How does a binder hold a greasy patch that is ringed with positive charge? The site here lies on a ribosomal protein L7/L12 C-terminal domain-containing protein from Henriciella mobilis, where isoleucine and leucine side chains sit among arginines, lysines and a few acids. The binder is a nanobody, numbered sequentially like the target and not by an antibody scheme. All the structures and binding outcomes below come from computation, and none has been measured.

Target: MDVYFETIAQTPVLITLAAVALVAYWFGKASGGPAPDRAQEQADIARATRSLTANQKMQIDAAIDARRKIEAIRIMRGATGLGLKQSKEAVDARIRERDLTDKA

Starting nanobody: QVQLQESGGGLVQAGGSLRLSCAASGRTASRLNIAWFRQTPGKEREFVAAITWDDGDTLYADSVKGRLTISRGNAKNTVSLQMNVLKPDDTAVYYCAAGDGVDADEYQYWGQGTQVTVSS

The two are predicted to dock like this:
Amino acid sequence: MDVYFETIAQTPVLITLAAVALVAYWFGKASGGPAPDRAQEQADIARATRSLTANQKMQIDAAIDARRKIEAIRIMRGATGLGLKQSKEAVDARIRERDLTDKA
Amino acid sequence: QVQLQESGGGLVQAGGSLRLSCAASGRTASRLNIAWFRQTPGKEREFVAAITWDDGDTLYADSVKGRLTISRGNAKNTVSLQMNVLKPDDTAVYYCAAGDGVDADEYQYWGQGTQVTVSS
């Protein structure tokens, strides 16, 4: 009884902690690429998008409606100062927001 | 109904320059924009630059801004990509494409590609 309990308390606990740490490391590595950088990136996009004027929003929306995605991205990038990837994501988000609002 | 043919690829030393050309032909190309993509083995095609056919507005990937210039070519229905200060990382097959966007799946017509090799 006592030897069995001591073995459980010392050896399996250390192995379990190492295994949990290894699993957490691999899980974090497998899913970790977007988490902190993506949250900051989304916040930067949202901040920049809030700074758009009504005229800039209208120009971006007109380009989206005309299916001129390069033009929409160019206007977004010029108006916000975002990089290409962020500007493309901002345009995609605006398309999704408009689709949900139109359906609602 | 759009046919695209790239030219101007080749071997160049790092720091050198190269000019690619894309000749577009066929019907109903007037509403499509021209872009350059590049691809290294084992990777997806990467957006490089695009130009709108009507207005000549340009859009560049962040990795190439300031080094590459897309413009209308001297010949009718051509687009040029001037590539300056080339790096070994610019080594790829360069594709001309017609469509609208920054992702490869937004482009309907593709050229066969031209190899650019930048030696260190």
């Amino acid at each position: 009884m006592d030897v069995y309990f001591e073995t459980i308390a010392q050896t399996p606990v250390l192995i379990t902690l190492a295994a949990v740490a290894l699993v957490a490391y691999w899980f974090g590595k497998a899913s970790g690429g977007p988490a902190p950088d993506r949250a900051q990136e989304q916040a930067d996009i949202a901040r920049a998008t809030r700074s758009l004027t009504a005229n800039q929003k209208m120009q971006i929306d007109a380009a989206i409606d005309a299916r001129r995605k390069i033009e929409a991205i160019r206007i977004m990038r010029g108006a916000t100062g975002l990089g290409l990837k962020q500007s493309k994501e901002a345009v995609d988000a605006r398309i999704r927001e408009r689709d949900l609002t139109d359906k609602a | 109904q759009v046919q695209l043919q790239e030219s101007g690829g080749g071997l160049v030393q790092a720091g050198g320059s190269l000019r690619l050309s894309c000749a577009a032909s066929g019907r109903t190309a007037s509403r499509l924009n021209i872009a350059w993509f590049r691809q290294t083995p084992g990777k997806e095609r990467e957006f490089v630059a695009a130009i709108t056919w009507d207005d000549g507005d340009t859009l560049y990937a962040d990795s190439v801004k300031g080094r590459l210039t897309i413009s209308r070519g001297n010949a009718k229905n051509t687009v040029s990509l001037q590539m300056n200060v080339l790096k070994p990382d610019d080594t790829a097959v360069y594709y001309c494409a017609a469509g609208d966007g920054v992702d490869a799946d937004e482009y309907q017509y593709w050229g066969q590609g031209t190899q650019v090799t930048v030696s260190s």

Mutations are always in the binder, and each mutant is built from and compared with the current lead, initially the starting nanobody.

Q: D55 in CDR2 has no steady contact with the target. What is the predicted impact of D55N on binding strength?

A: Predicted strength increases, and this mutant becomes the current lead. N55 only grazes target R68, too little to explain the gain. Removing a charge beside the binder's D54 and D57 may ease repulsion within the loop.

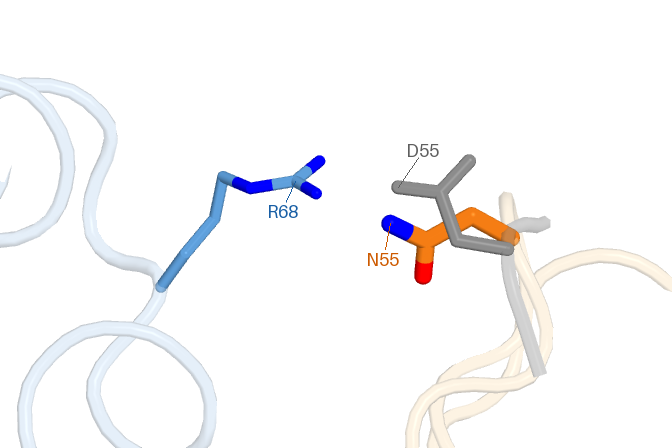
D55N near target R68, with the old side chain in gray, the new one in orange and target residues in blue. Here and below, any dashes link polar atoms that lie close in one sampled model; the text follows the consensus of the predictions, so the two can differ.

Q: In CDR3, E106 rests against target K69 and forms a salt bridge with it, while Y107 brushes target I70. Suppose E106M and Y107R are introduced: what happens to binding?

A: It is predicted to weaken greatly, and no reliable pose emerges. Removing an acid and adding a base probably suits this positive surface poorly, though the two effects cannot be separated.

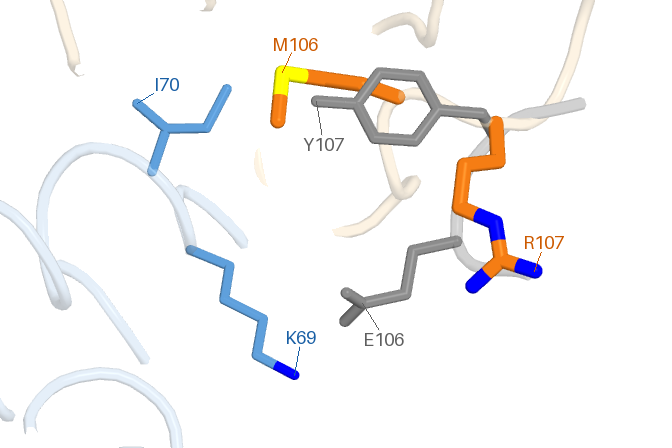
Y107R and E106M with target K69 and I70.

Q: In CDR2, D57 forms a salt bridge with target R74, and L59 nestles among target I70, I73, R74 and L84. After D57L and L59R, does binding go down?

A: Yes, predicted binding falls sharply, and the binder cannot be placed with confidence. Arginine at 59 would push a positive charge into the hydrophobic patch beside target R74, a plausible cause, although the salt bridge goes too.

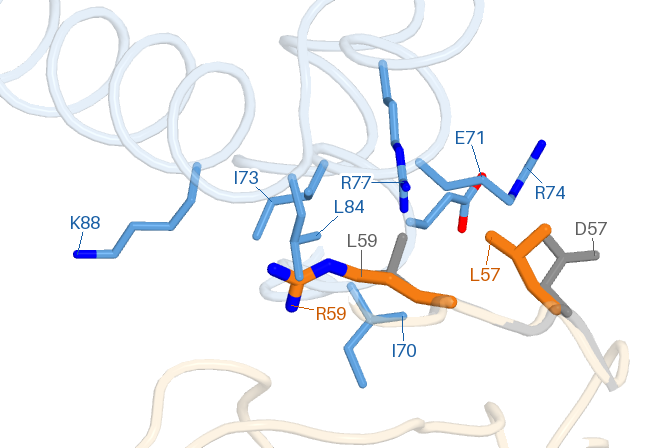
L59R and D57L with target I70, I73, R74 and L84.

Q: In CDR3, D100 lies against target R68 and K69 and hydrogen-bonds to the backbone of K69 and I70, while D103 pairs with target K88. Where does the D100W, D103E mutant stand relative to the current lead?

A: Behind it in predicted binding. E103 keeps the salt bridge to K88. W100 leans on target R67 and K69 but loses the backbone hydrogen bonds, which seems the likelier cost, since a carboxylate can accept bonds from backbone amides and an indole cannot.

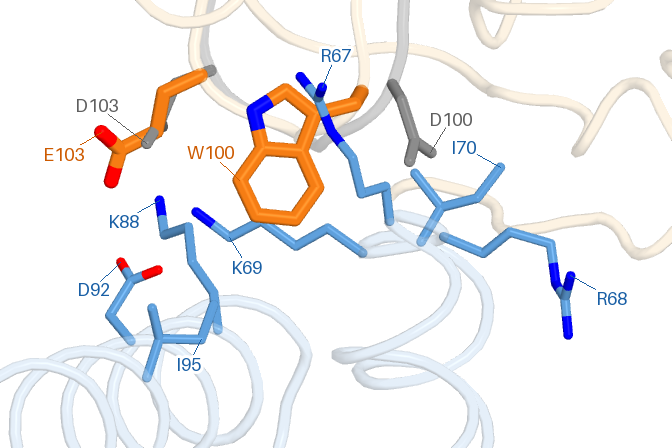
D100W and D103E with target R67, K69, I70 and K88.

Q: N33 in CDR1 sits against target I70, and V102 in CDR3 against target I73 and K88. Does binding get worse or better with N33S and V102S?

A: Better, by prediction, and both serines are carried forward. S33 has only a light touch on I70, and S102 now meets target L84 instead. Smaller side chains may let the loops settle more comfortably, but neither mutation can be credited alone.

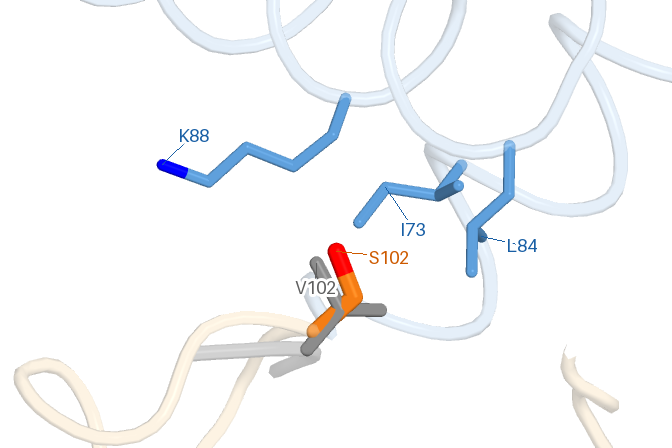
V102S with target I73, L84 and K88.

Q: Binder L59 still lies among target I70, I73, R74 and L84. How does L59F affect binding strength?

A: Predicted strength drops steeply, with no dependable pose. Because this mutation comes alone, it shows that being hydrophobic is not enough here. The space probably fits leucine's shape and cannot take a rigid ring.

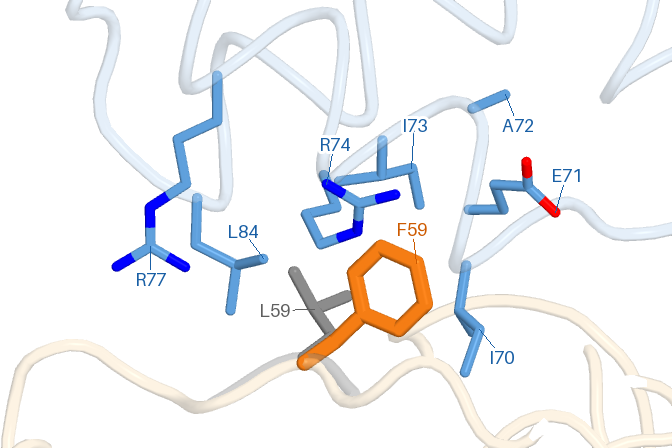
L59F with target I70, I73, R74 and L84.

Q: A50 in CDR2 touches target I70. In CDR3, D100 bonds to the target backbone at K69 and I70, S102 touches target L84, and D103 pairs with target K88. What would A50S, D100E, S102D and D103S do together?

A: Binding is predicted to become much weaker, and the complex is left uncertain. The set adds polarity beside I70, puts a charge beside L84 and removes an acid facing K88. Any of these could be responsible.

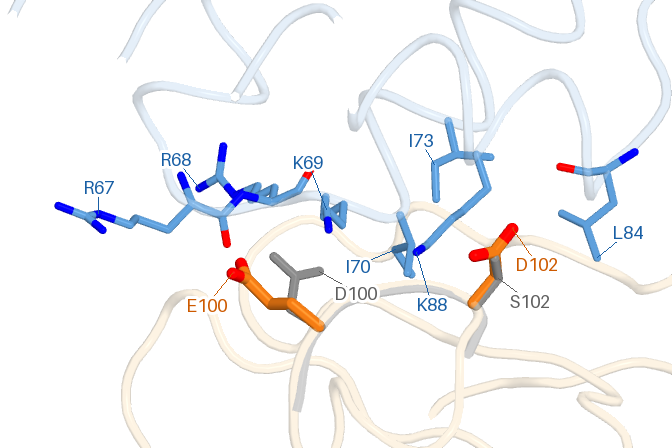
S102D and D100E with target K69, I70, L84 and K88.

Q: Binder D57 pairs with target R74 but also presses on the like-charged target E71, and binder D100 holds the target backbone at K69 and I70. Do D57V and D100G lower binding?

A: Yes, by a wide predicted margin, and no trustworthy pose remains. Glycine has no side chain to make those backbone bonds and may loosen CDR3. Valine's share of the loss is unknown.

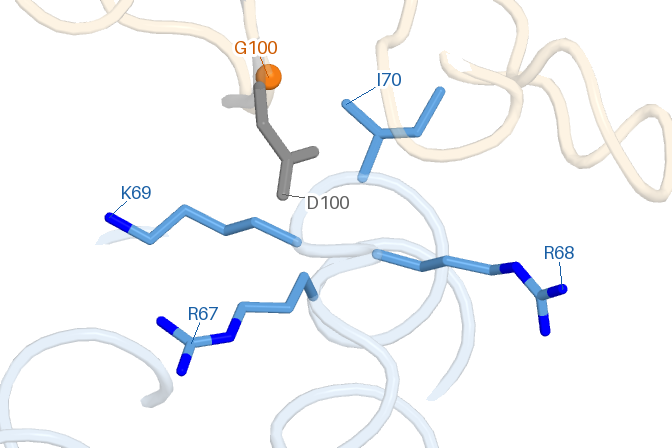
D100G with target R68, K69 and I70.

Q: Binder A50 contacts target I70, and binder D57 lies between target E71 and R74. Where does the A50V, D57L mutant place against the current lead?

A: Far behind in the prediction, with its placement in doubt. Valine may crowd I70 where alanine just fits. Leucine at 57 has now appeared in two heavy losses, but never alone.

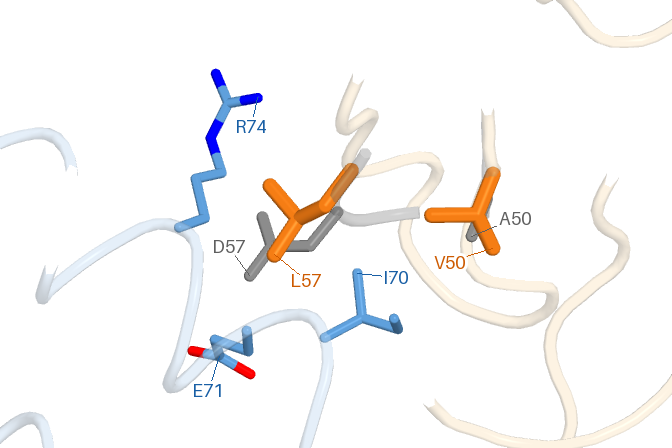
D57L and A50V with target I70, E71 and R74.

Q: Binder S33 and Y107 skim target I70, and binder D100 bonds to the target backbone. Binder E106 pairs with target K69 and K88, close to the target's acidic D92. Is binding worse or better with S33N, D100F, E106G and Y107F?

A: Much worse, the prediction says, and it offers no firm pose. Two acids that anchor CDR3 disappear at once, which probably matters more than restoring asparagine or removing a tyrosine hydroxyl.

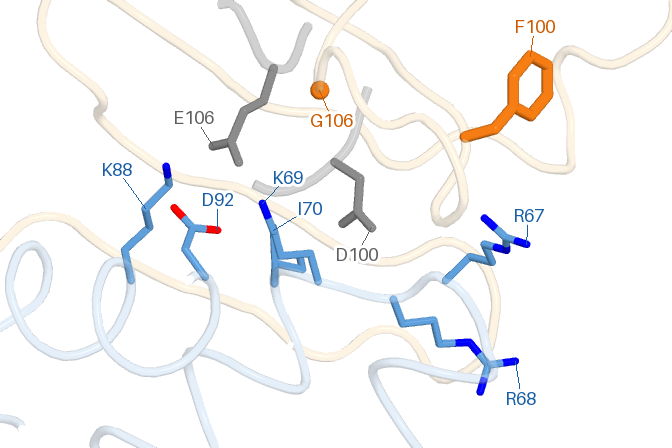
D100F and E106G with target K69, I70, K88 and D92.

Q: T52 in CDR2 just reaches target I70, while binder D100 lies along target R68 and K69 and bonds to the backbone of K69 and I70. What impact do T52S and D100E have?

A: Predicted binding strength increases, and the pair joins the current lead. S52 sits more fully against I70, perhaps because a methyl group is out of the way, and E100 keeps the aspartate's contacts. Glutamate is therefore acceptable at 100, although it was part of an earlier losing set.

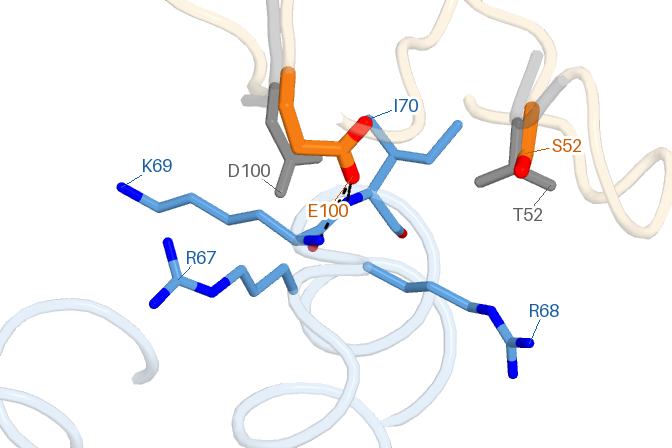
D100E and T52S with target R68, K69 and I70.

Q: G101 in CDR3 makes only glancing contact with target K69 and I70. Suppose it becomes isoleucine, G101I: what happens to binding?

A: It is expected to weaken severely, with no convincing pose. A light contact need not mean spare room. Glycine may allow a close approach, or a backbone turn, that a larger residue prevents.

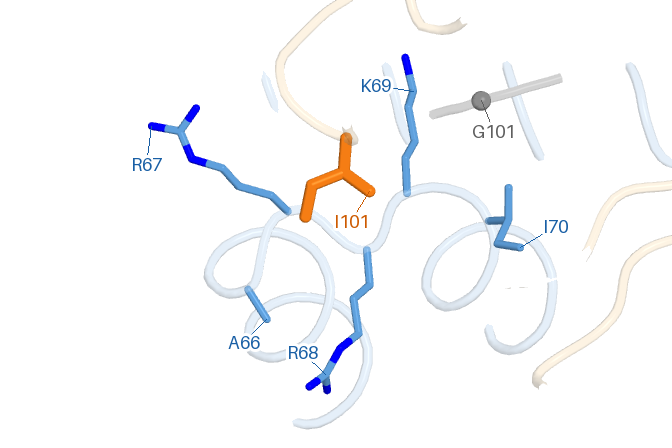
G101I with target R68, K69 and I70.

Q: Binder L59 fills the patch around target I70, I73, R74 and L84, and binder S102 touches L84. Binder G101 grazes target K69 and I70, and binder Y107 grazes I70. After L59I, G101S, S102L and Y107W, does binding go down?

A: Yes, predicted binding goes far down, and the pose is unresolved. The set alters both 59 and 101, each already sensitive on its own, and adds bulk at 102 and 107. No single cause can be picked out.

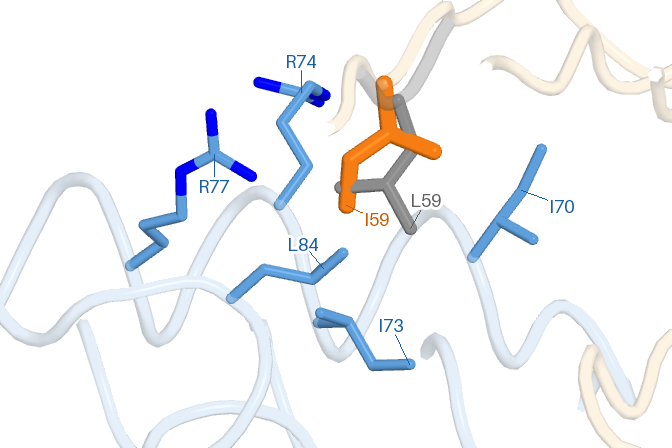
L59I with target I70, I73, R74 and L84.

Q: Binder D57 touches target E71 and forms a salt bridge with target R74, and binder E100 bonds to the target backbone at K69 and I70. Where does the D57Y, E100D mutant stand?

A: Behind the current lead in predicted binding. Y57 lies against E71 and R74 without the salt bridge, D100 keeps the glutamate's contacts, and binder R31 gains a hydrogen bond to the backbone of target A66. Tyrosine may offer too little in return for the ion pair, or the shorter acid may fit less well.

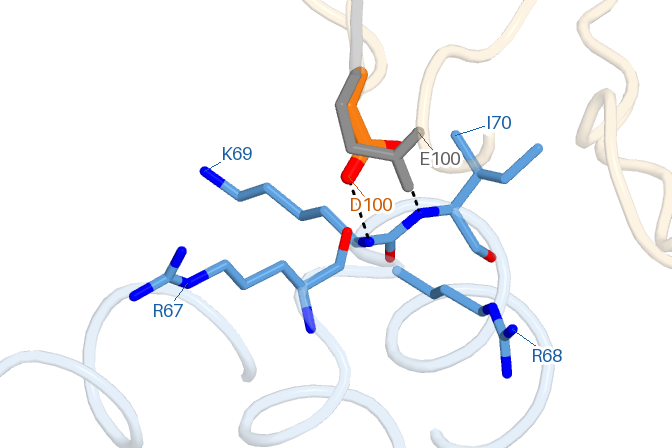
E100D with target R68, K69 and I70.

Q: R31 in CDR1 sits near the like-charged target R68, and binder N55 now hydrogen-bonds to target E71. Binder L59 occupies the hydrophobic patch, and binder G101 skims target K69 and I70. Do R31G, N55D, L59T and G101D make binding worse or better?

A: Far worse, as predicted, with no settled pose. Threonine probably underfills the patch, D55 would face another acid, and 101 again acquires a side chain. Any relief from removing R31 is hidden.

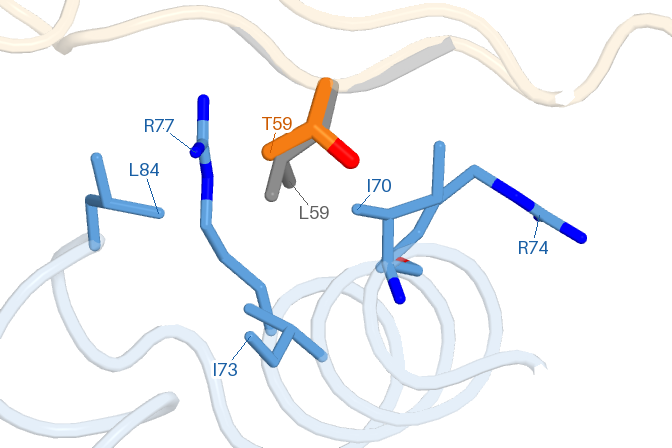
L59T with target I70, I73, R74 and L84.

Q: Binder R31 is close to target R68, with which binder D54 forms a salt bridge. Binder D57 lies against target E71 and pairs with target R74, and Q108 in CDR3 has no steady contact. What is the impact of R31I, D54S, D57I and Q108D?

A: Predicted strength increases, and all four mutations enter the current lead. I31 and D108 make no lasting contact, S54 just brushes R68, and I57 rests on E71. Two salt bridges go, but so do two like-charge encounters, and binder T58 gains hydrogen bonds to R74, including one from its backbone. That exchange may explain the gain, though no mutation is isolated.

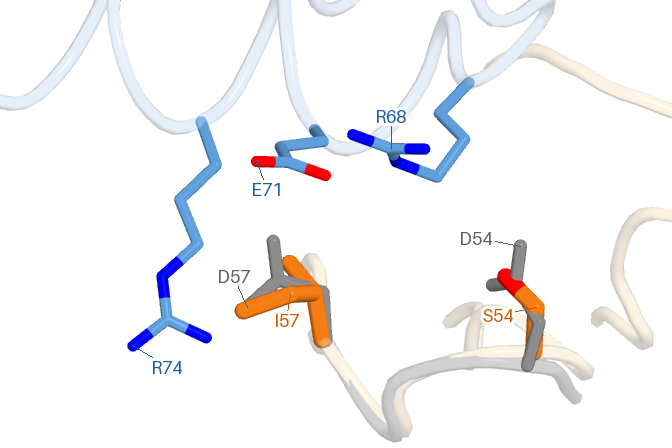
D57I and D54S with target R68, E71 and R74.

Q: Binder I57 rests on target E71, and binder T58 bonds to target R74. Binder G101 grazes target K69 and I70, and binder E106 pairs with target K69 and K88. What would I57F, T58I, G101D and E106D do to binding?

A: They are predicted to weaken it drastically, leaving no credible pose. T58I removes a hydroxyl that can bond to R74, E106D shortens the reach to the lysines, and 101 loses its glycine. The blame may be shared.

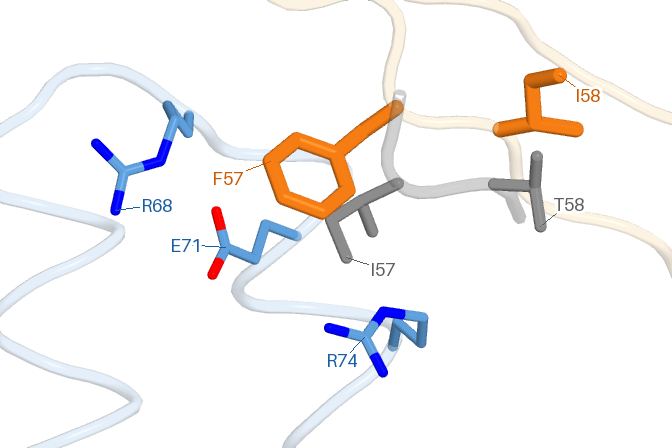
I57F and T58I with target R68, E71 and R74.

The best design overall carries R31I, N33S, T52S, D54S, D55N, D57I, D100E, V102S and Q108D. Its predicted binding is far better than that of the starting nanobody, and its interface is modelled with confidence.

Final nanobody: QVQLQESGGGLVQAGGSLRLSCAASGRTASILSIAWFRQTPGKEREFVAAISWSNGITLYADSVKGRLTISRGNAKNTVSLQMNVLKPDDTAVYYCAAGEGSDADEYDYWGQGTQVTVSS

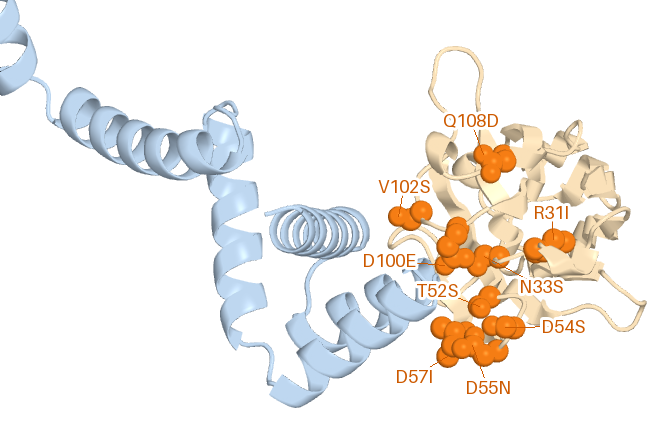
The whole final complex, with the target in pale blue, the binder in pale orange and the side chains that differ from the start as orange spheres.

For this target, the predictions favor a closely fitted hydrophobic center. Binder L59 sits among target I70, I73, R74 and L84, with small A50 and S52 against I70, and framework F47 and small S102 against L84. Around it they favor well-placed acids: binder E100 on the target backbone at K69 and I70, D103 at target K88, E106 between target K69 and K88, and framework D62 at target R77, which the backbone of binder Y60 also holds.

Near target E71 and R74, the favored arrangement is neutral, with binder N55 bonding to E71, I57 resting on it and T58 bonding to R74. Not every salt bridge is needed, and isoleucine is the only replacement at 57 found in an improved mutant.

The predictions argue against stripping the CDR3 acids and against replacing L59 or G101. Every mutant that changes either of those two loses heavily, although only L59F and G101I show this in isolation.